The target is N-acetylmuramoyl-L-alanine amidase, with the sequence: MRNITEIIVHCTATPAGRAVTAAEVDRWHRERGFDGIGYHYLVGLDGTIEAGRPEERVGAHCLGHNARSIGVCYVGGCDRDMRPADTRTDAQRRALLRLLKALLRRYPLASIRSHRDFAAKACPSFDATGEYAGLGK

The starting binder is a nanobody, numbered sequentially along its chain: QLQLVESGGGLVQAGGSMRLSCAASGTIYGYEMGWHRQAPGKQRELVAKILVTITEYDDSVKGRFTISRDNTKNTVYLQMNSLKVEDTAVYYCAAVSINSDSWDYWGQGTQVTVSS

Predicted complex (target, then binder):
Amino acid sequence: MRNITEIIVHCTATPAGRAVTAAEVDRWHRERGFDGIGYHYLVGLDGTIEAGRPEERVGAHCLGHNARSIGVCYVGGCDRDMRPADTRTDAQRRALLRLLKALLRRYPLASIRSHRDFAAKACPSFDATGEYAGLGK
Amino acid sequence: QLQLVESGGGLVQAGGSMRLSCAASGTIYGYEMGWHRQAPGKQRELVAKILVTITEYDDSVKGRFTISRDNTKNTVYLQMNSLKVEDTAVYYCAAVSINSDSWDYWGQGTQVTVSS
Repeated sequence: MRNITEIIVHCTATPAGRAVTAAEVDRWHRERGFDGIGYHYLVGLDGTIEAGRPEERVGAHCLGHNARSIGVCYVGGCDRDMRPADTRTDAQRRALLRLLKALLRRYPLASIRSHRDFAAKACPSFDATGEYAGLGK
Repeated sequence: QLQLVESGGGLVQAGGSMRLSCAASGTIYGYEMGWHRQAPGKQRELVAKILVTITEYDDSVKGRFTISRDNTKNTVYLQMNSLKVEDTAVYYCAAVSINSDSWDYWGQGTQVTVSS
């Protein structure tokens, strides 16, 4: 069991309304040289939560933070012009909340963070650190 | 519409084991699935739930019951070990609706009776 201290929220950086599956992300990450999907969970536009990399495996989603984190990704994060935007559907907002609460029960010492807390990018296109700061209390 | 059908219930002696199955009419991948139970004269209570690989249990069954899923068969299981008379109930399989975030899909239930 890995010692998890962070749950890091990502987006696929894909346009609003474009469906993406975990199998597609797995293919994209293999094409980039990763050993499959780097996220542990993917939340689709309809709120479906797909498993990615098994939780016991170190992810490939946040340089310098992979060893002690769970990567949670939602589909979207860009508007139709490919600019960063909070594109979460109502179903995704509910699914993210449910998933993050369940992960905090498994990893009660973890904090929820935004990918952009650790990288010079807009991902996940909203302030997940702020939004989920009180979750699990 | 996701339809759920439970099986595997019956009579078992205290201390025994039993496995319940819940067959779904479609994919359960990505759904939160759960088992609830209702003893005579009591309110229905959550026993166990599973979200992808993340499991949660009622305190009364921790260490004795295990929820699992087989996405290729669209089936959820409840393995019940060290059964007690107080586990006697109708057991229901349920799924959380993606659209409303509530337990909207239910099976008809299967009776589990634990005799001393």

Every structure and binding outcome described here is predicted by a model, and none is measured.

After the edit of Ile98 to Thr in CDR3, the binder likely binds far tighter than the starting design, which serves as the first baseline. Isoleucine packs against target Gly47, whereas threonine hydrogen-bonds to the Gly47 backbone, rests against target Ile49 and makes a backbone hydrogen bond to target Arg98. Binder Val96 also gains contact with that arginine. A smaller side chain with a hydroxyl appears to suit the exposed backbone here, and this mutant becomes the baseline.

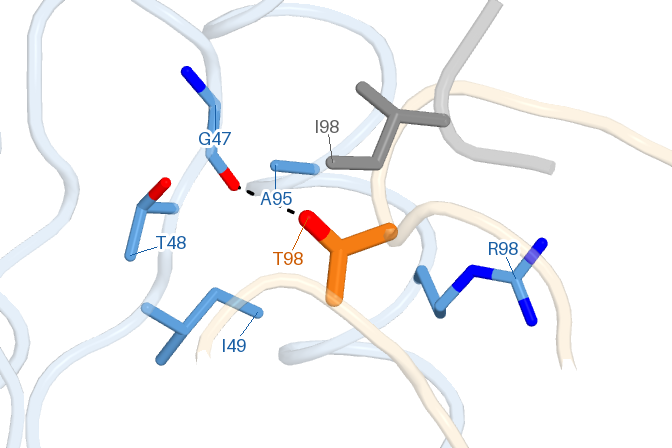
Ile98 to Thr, with the old binder laid onto the new pose, the old side chain in gray, the new one in orange, and target residues including Gly47, Ile49 and Arg98 in blue. Each close-up shows one of several predicted models, with close polar atoms joined by dashes; the text follows the consensus of the predictions, so the two can differ.

The predicted effect of Ser97 to Tyr, in CDR3, is to weaken binding. Serine only grazes target Arg98, while tyrosine reaches target Asp46 and Thr48 and hydrogen-bonds to them. Binder Asn99, however, loses its packing against target Arg94. Accommodating the ring may disturb the loop by more than the new bonds repay, and Ser97 stays.

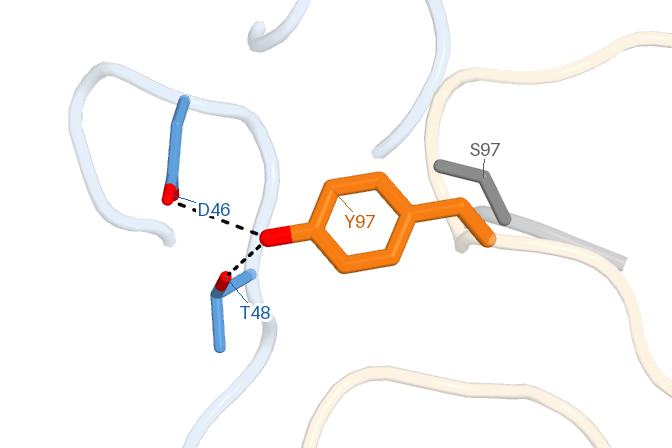
Ser97 to Tyr, beside target Asp46 and Thr48.

Carrying Ile54 to Arg in CDR2, the nanobody is predicted to be a far weaker binder than the baseline. Isoleucine lies against target Tyr41, Ala102, Leu103 and Arg106. The mutant cannot be placed on the target with confidence, so its contacts are unknown. A long, positive side chain is presumably ill suited to a largely nonpolar patch bordered by arginine, and Ile54 is kept.

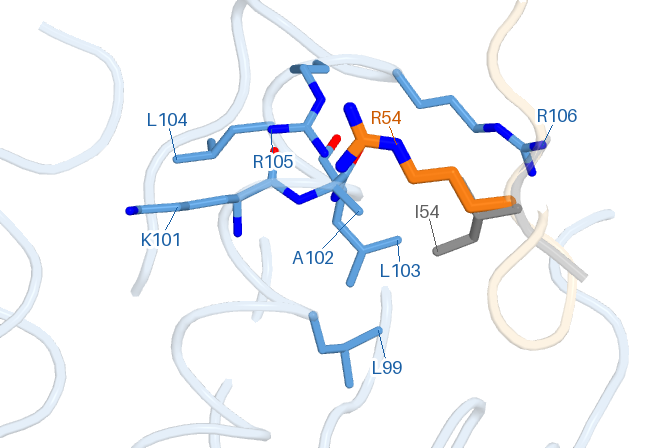
Ile54 to Arg, laid onto the earlier design's pose, near target Ala102, Leu103 and Arg106.

For Glu56 to Met in CDR2, the prediction is essentially no change from the baseline. Glutamate both packs against target Arg105 and forms a salt bridge with it, and methionine keeps only the packing. Either the charge pair contributes little, as is common for salt bridges exposed to water, or nonpolar contact makes up for it. The baseline retains Glu56.

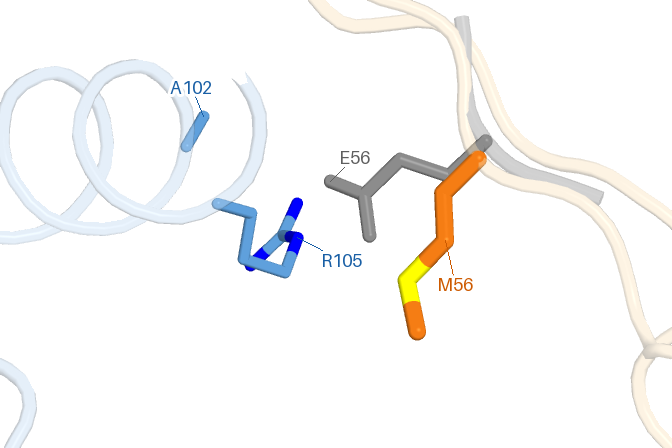
Glu56 to Met, with target Ala102 and Arg105.

The Ser102 to Thr mutant is compared with the baseline, and its modelled binding is judged about equivalent. Neither residue at this CDR3 position holds a steady contact with the target, so the added methyl group seems to have nothing to engage or obstruct. The edit is not carried forward.

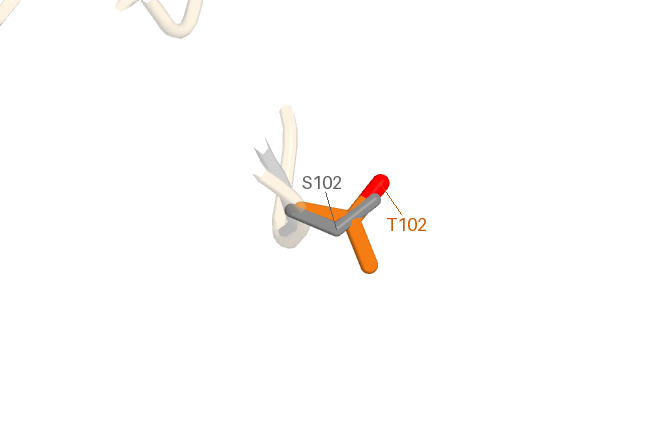
Ser102 to Thr, with no target residue close enough to be drawn.

After the edit of Thr98 to Trp in CDR3, the binder is expected to bind far more loosely. Threonine hydrogen-bonds to the backbone of target Gly47 and also contacts target Ile49 and Arg98, whereas the mutant yields no reliable bound arrangement. The indole ring is probably too large for this site and a poor substitute for the hydroxyl. Thr98 remains.

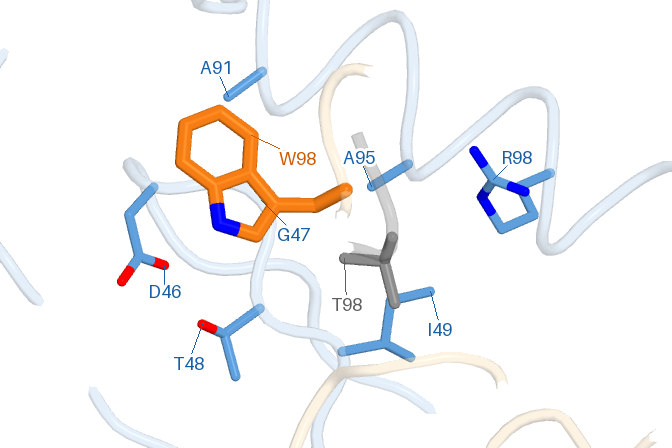
Thr98 to Trp, among target residues including Gly47, Ile49, Ala95 and Arg98.

What Glu32 to Trp in CDR1 does to predicted binding is weaken it greatly. Glutamate forms a salt bridge with target Arg98, and with tryptophan the position of the binder becomes uncertain. The edit removes a complementary charge and adds bulk beside an arginine that CDR2 and CDR3 also touch. Either change could account for the loss, and Glu32 is retained.

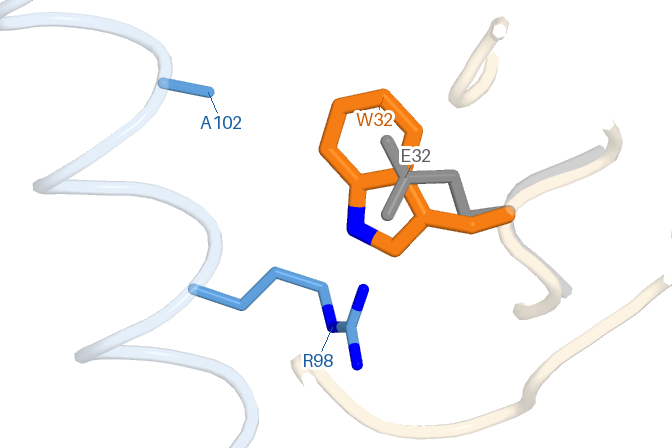
Glu32 to Trp, laid onto the earlier design's pose, with target Arg98 and Ala102.

With Val96 to Leu in CDR3, the nanobody is modelled as a weaker binder than the baseline. Both side chains pack against target Arg98, but in the mutant binder Asn99 no longer rests on target Arg94. Leucine is longer and branches farther from the backbone, so it may keep its own contact only by displacing the loop. Val96 stays.

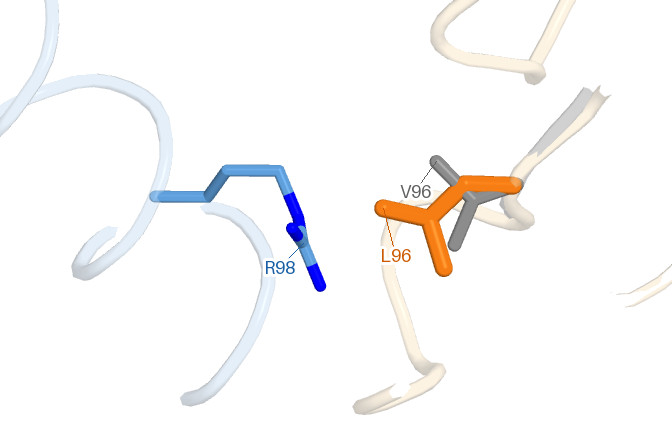
Val96 to Leu, next to target Arg98.

For Thr98 to Gly in CDR3, the computed result is a large regression from the baseline. The hydrogen bonds to target Gly47 and Arg98 and the packing against target Ile49 give way to faint contact with target Ala91, Arg94 and Arg98. Binder Leu51 picks up contact with Ile49, while binder Asn99 loses its packing on Arg94. Isoleucine, tryptophan and glycine all fall far short of threonine, which suggests a need for a compact side chain that can both pack and hydrogen-bond. Thr98 is kept.

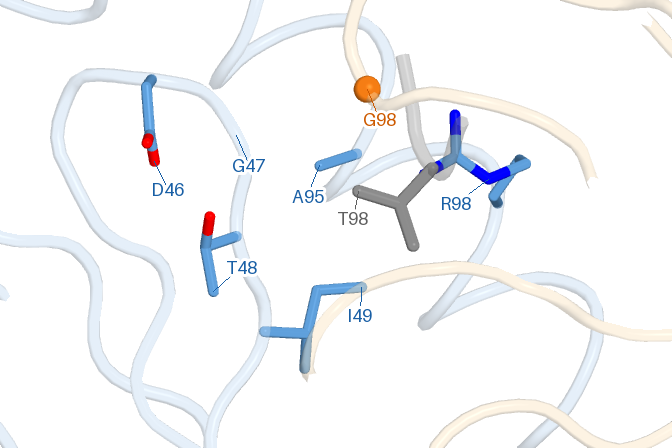
Thr98 to Gly, with target residues including Gly47, Ile49 and Arg98.

Set against the baseline, the Ser97 to Asp mutant is judged worse in predicted binding. The light touch of this CDR3 serine on target Arg98 disappears, and aspartate finds no lasting partner. Binder Thr98 loses its hydrogen bond to target Gly47 and its packing on target Ile49, and binder Tyr29 leaves target Thr48. New contacts from binder Tyr29, Leu51 and Thr53 to target Ala51, Ile49 and Arg106, respectively, do not compensate. Since tyrosine also disturbs a neighbour, Ser97 may serve mainly to preserve the shape of the loop, and it remains in place.

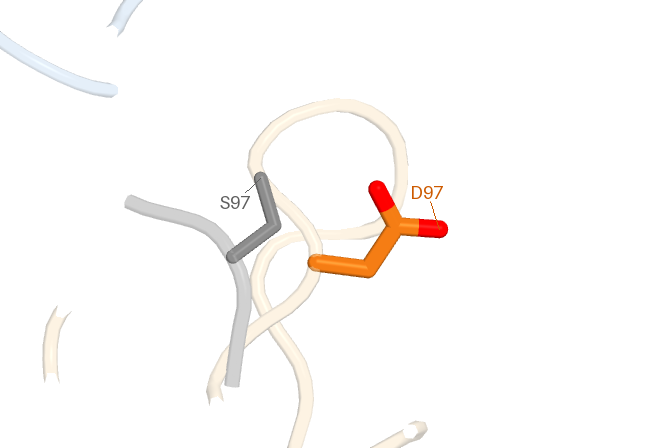
Ser97 to Asp, with no target residue near enough to appear.

After the edit of Leu51 to Phe in CDR2, the binder is predicted to hold the target far more loosely. Leucine fits against Arg98 and Leu99 on a target helix, but no dependable complex emerges for phenylalanine. As both are hydrophobic, the likelier difficulty is the size and rigidity of the ring. The baseline keeps Leu51.

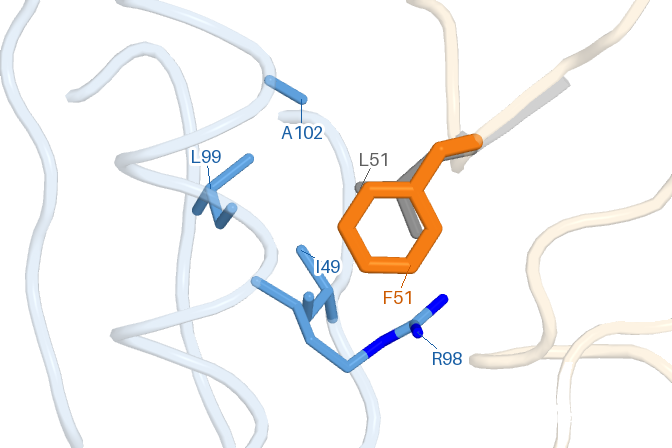
Leu51 to Phe, with target Ile49, Arg98, Leu99 and Ala102.

The modelled effect of Gly30 to Asp, in CDR1, is to weaken binding severely. Glycine just brushes target Thr48, and the mutant has no trustworthy placement from which to read contacts. There may be no room for a side chain, the acid may be repelled by nearby target Asp46, or the loop may need a backbone conformation that favors glycine. Gly30 is retained.

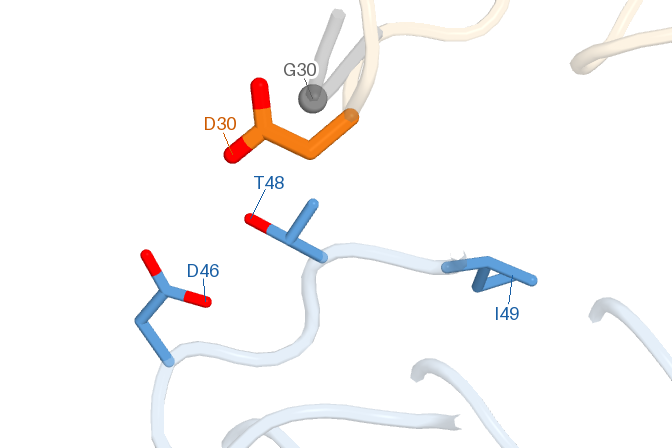
Gly30 to Asp, laid onto the earlier design's pose, near target Asp46, Thr48 and Ile49.

Carrying Asn99 to Thr in CDR3, the nanobody is expected to be a stronger binder than the baseline. Like asparagine, threonine packs against target Ala91 and Arg94 and makes a backbone hydrogen bond to Arg94, but it gives up a hydrogen bond to the backbone of target Asp46. The contacts therefore do not explain the gain. This mutant becomes the baseline, with Thr99 joining Thr98.

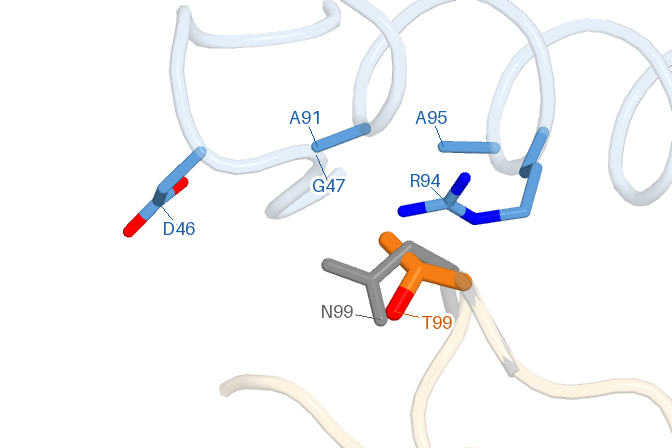
Asn99 to Thr, with target residues including Asp46, Ala91 and Arg94.

For Thr99 to Ala, the prediction is little or no change from the new baseline. Alanine loses the packing against target Arg94 but preserves the backbone hydrogen bond to it, along with the contact with target Ala91. A small side chain seems sufficient here, with no particular need for the hydroxyl. Thr99 stays.

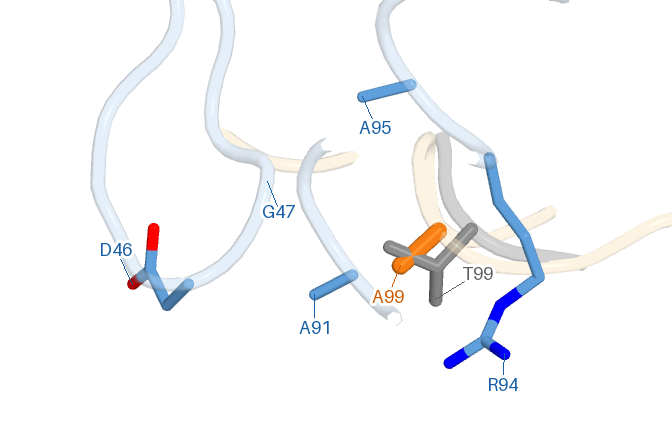
Thr99 to Ala, near target Ala91, Arg94 and Ala95.

When the Ser100 to Gly mutant is compared with the baseline, its computed binding is judged better. Either residue at this CDR3 position makes a backbone hydrogen bond to target Arg98, and the only other change is that binder Thr98 stops packing against that arginine. No new contact accounts for the improvement, although glycine may let the loop take its bound shape with less strain. Gly100 is carried into the baseline.

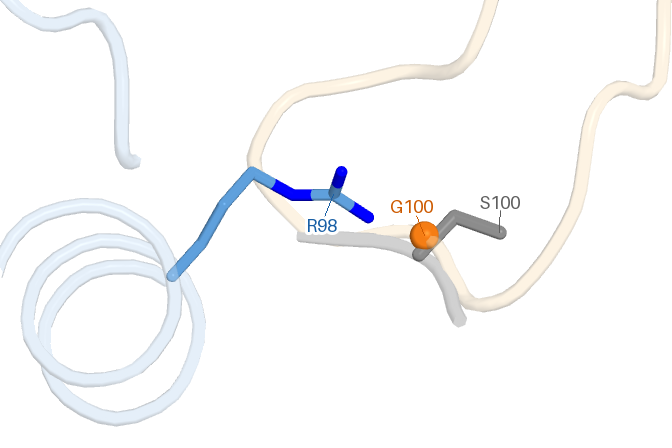
Ser100 to Gly, beside target Arg98.

After the edit of Lys49 to Glu in CDR2, the binder is predicted to bind much more loosely. Lysine sits close to the like charge of target Arg105, so an acid might seem the better partner, yet glutamate scarcely reaches the arginine and forms no salt bridge. The contacts leave the loss unexplained. One possibility is that lysine supports the binder's own loops by balancing acids such as Glu32 and Glu56. Lys49 is kept.

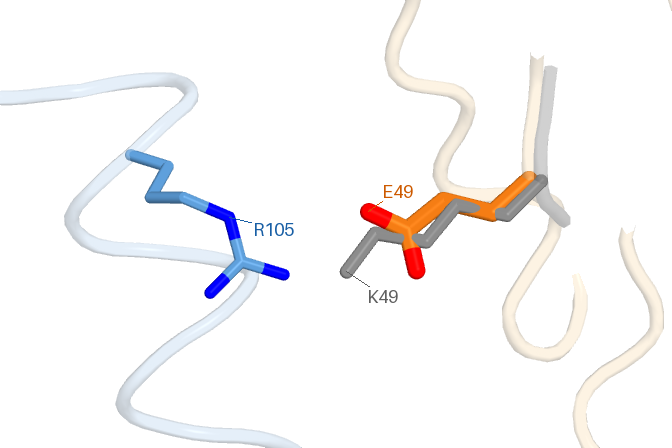
Lys49 to Glu, with target Arg105.

What Tyr29 to Arg in CDR1 does to modelled binding is strengthen it. Tyrosine lies against target Thr48 and Glu50 and hydrogen-bonds to the latter, and arginine replaces these contacts with a salt bridge to Glu50. The gain could come from the charge pair or from removal of the ring. Arg29 enters the baseline.

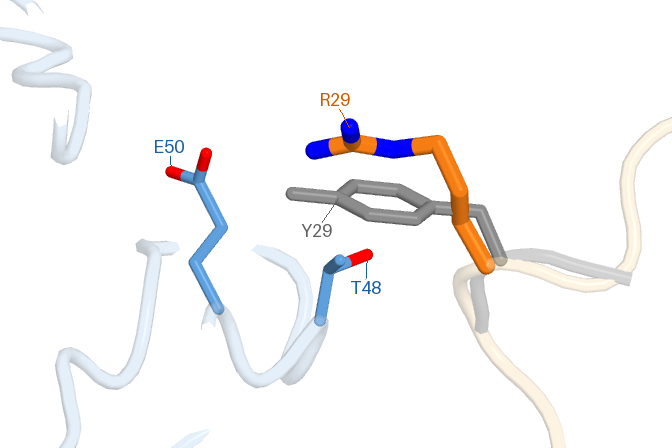
Tyr29 to Arg, with target Thr48 and Glu50.

Carrying Arg29 to Ile, the nanobody is predicted to bind about as well as the baseline. The salt bridge with target Glu50 is lost, and isoleucine makes only marginal contact with target Thr48. The bridge thus appears dispensable, and the advantage of arginine over tyrosine may owe more to the absence of the aromatic ring. Arg29 is retained.

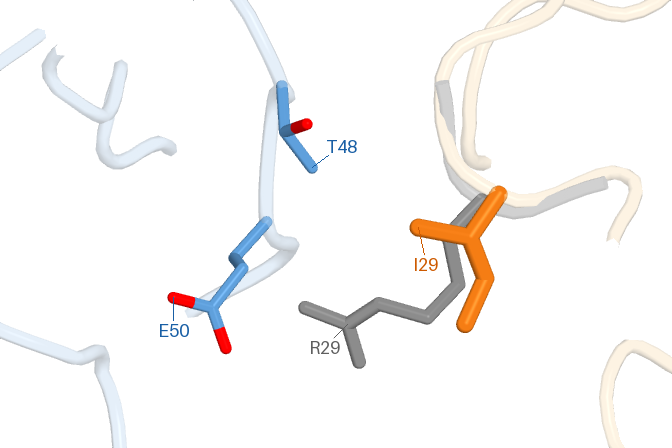
Arg29 to Ile, with target Thr48 and Glu50.

The best design of the series combines Tyr29 to Arg, Ile98 to Thr, Asn99 to Thr and Ser100 to Gly. It is predicted to bind far better than the starting design, and its interface is modelled with confidence. Its sequence is: QLQLVESGGGLVQAGGSMRLSCAASGTIRGYEMGWHRQAPGKQRELVAKILVTITEYDDSVKGRFTISRDNTKNTVYLQMNSLKVEDTAVYYCAAVSTTGDSWDYWGQGTQVTVSS

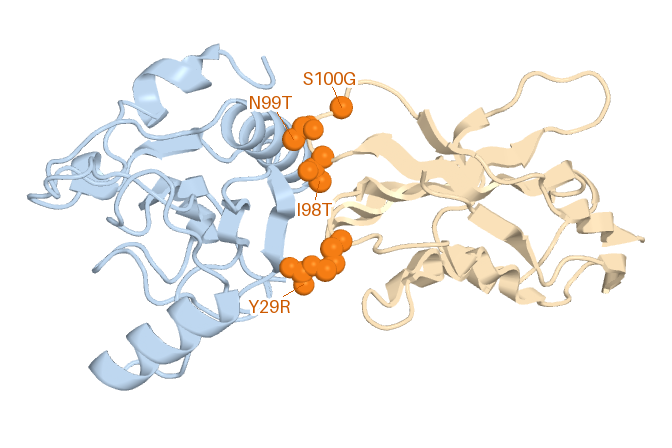
The whole final complex, with the target in pale blue, the binder in pale orange and the side chains that differ from the start as orange spheres.

Taken together, the predictions favor a binder that surrounds target Arg98 and covers the adjoining nonpolar surface. Binder Glu32 supplies the opposite charge to that arginine, Leu51 and Val96 pack against it, and Thr98 and Gly100 engage it through backbone hydrogen bonds. In CDR2, the aliphatic side chains of Leu51, Val52 and Ile54 cover target Tyr41, Ile49, Ala51, Leu99, Ala102 and Leu103, while binder Thr53 hydrogen-bonds to target Tyr41, although Val52 and Thr53 are not varied here. In CDR3 the preference is for small residues: valine at 96, serine at 97, threonine above all at 98, threonine or alanine at 99, and glycine at 100.

Salt bridges away from target Arg98 seem to matter less, since isoleucine serves about as well as arginine at binder position 29, and methionine about as well as glutamate at 56. The predictions disfavor aromatic rings at binder positions 29, 32, 51, 97 and 98, leucine at 96, glycine at 98, arginine at 54, and acids at 30, 49 and 97. They favor compact side chains that preserve the fit of the loops over larger or charged ones that merely offer another contact.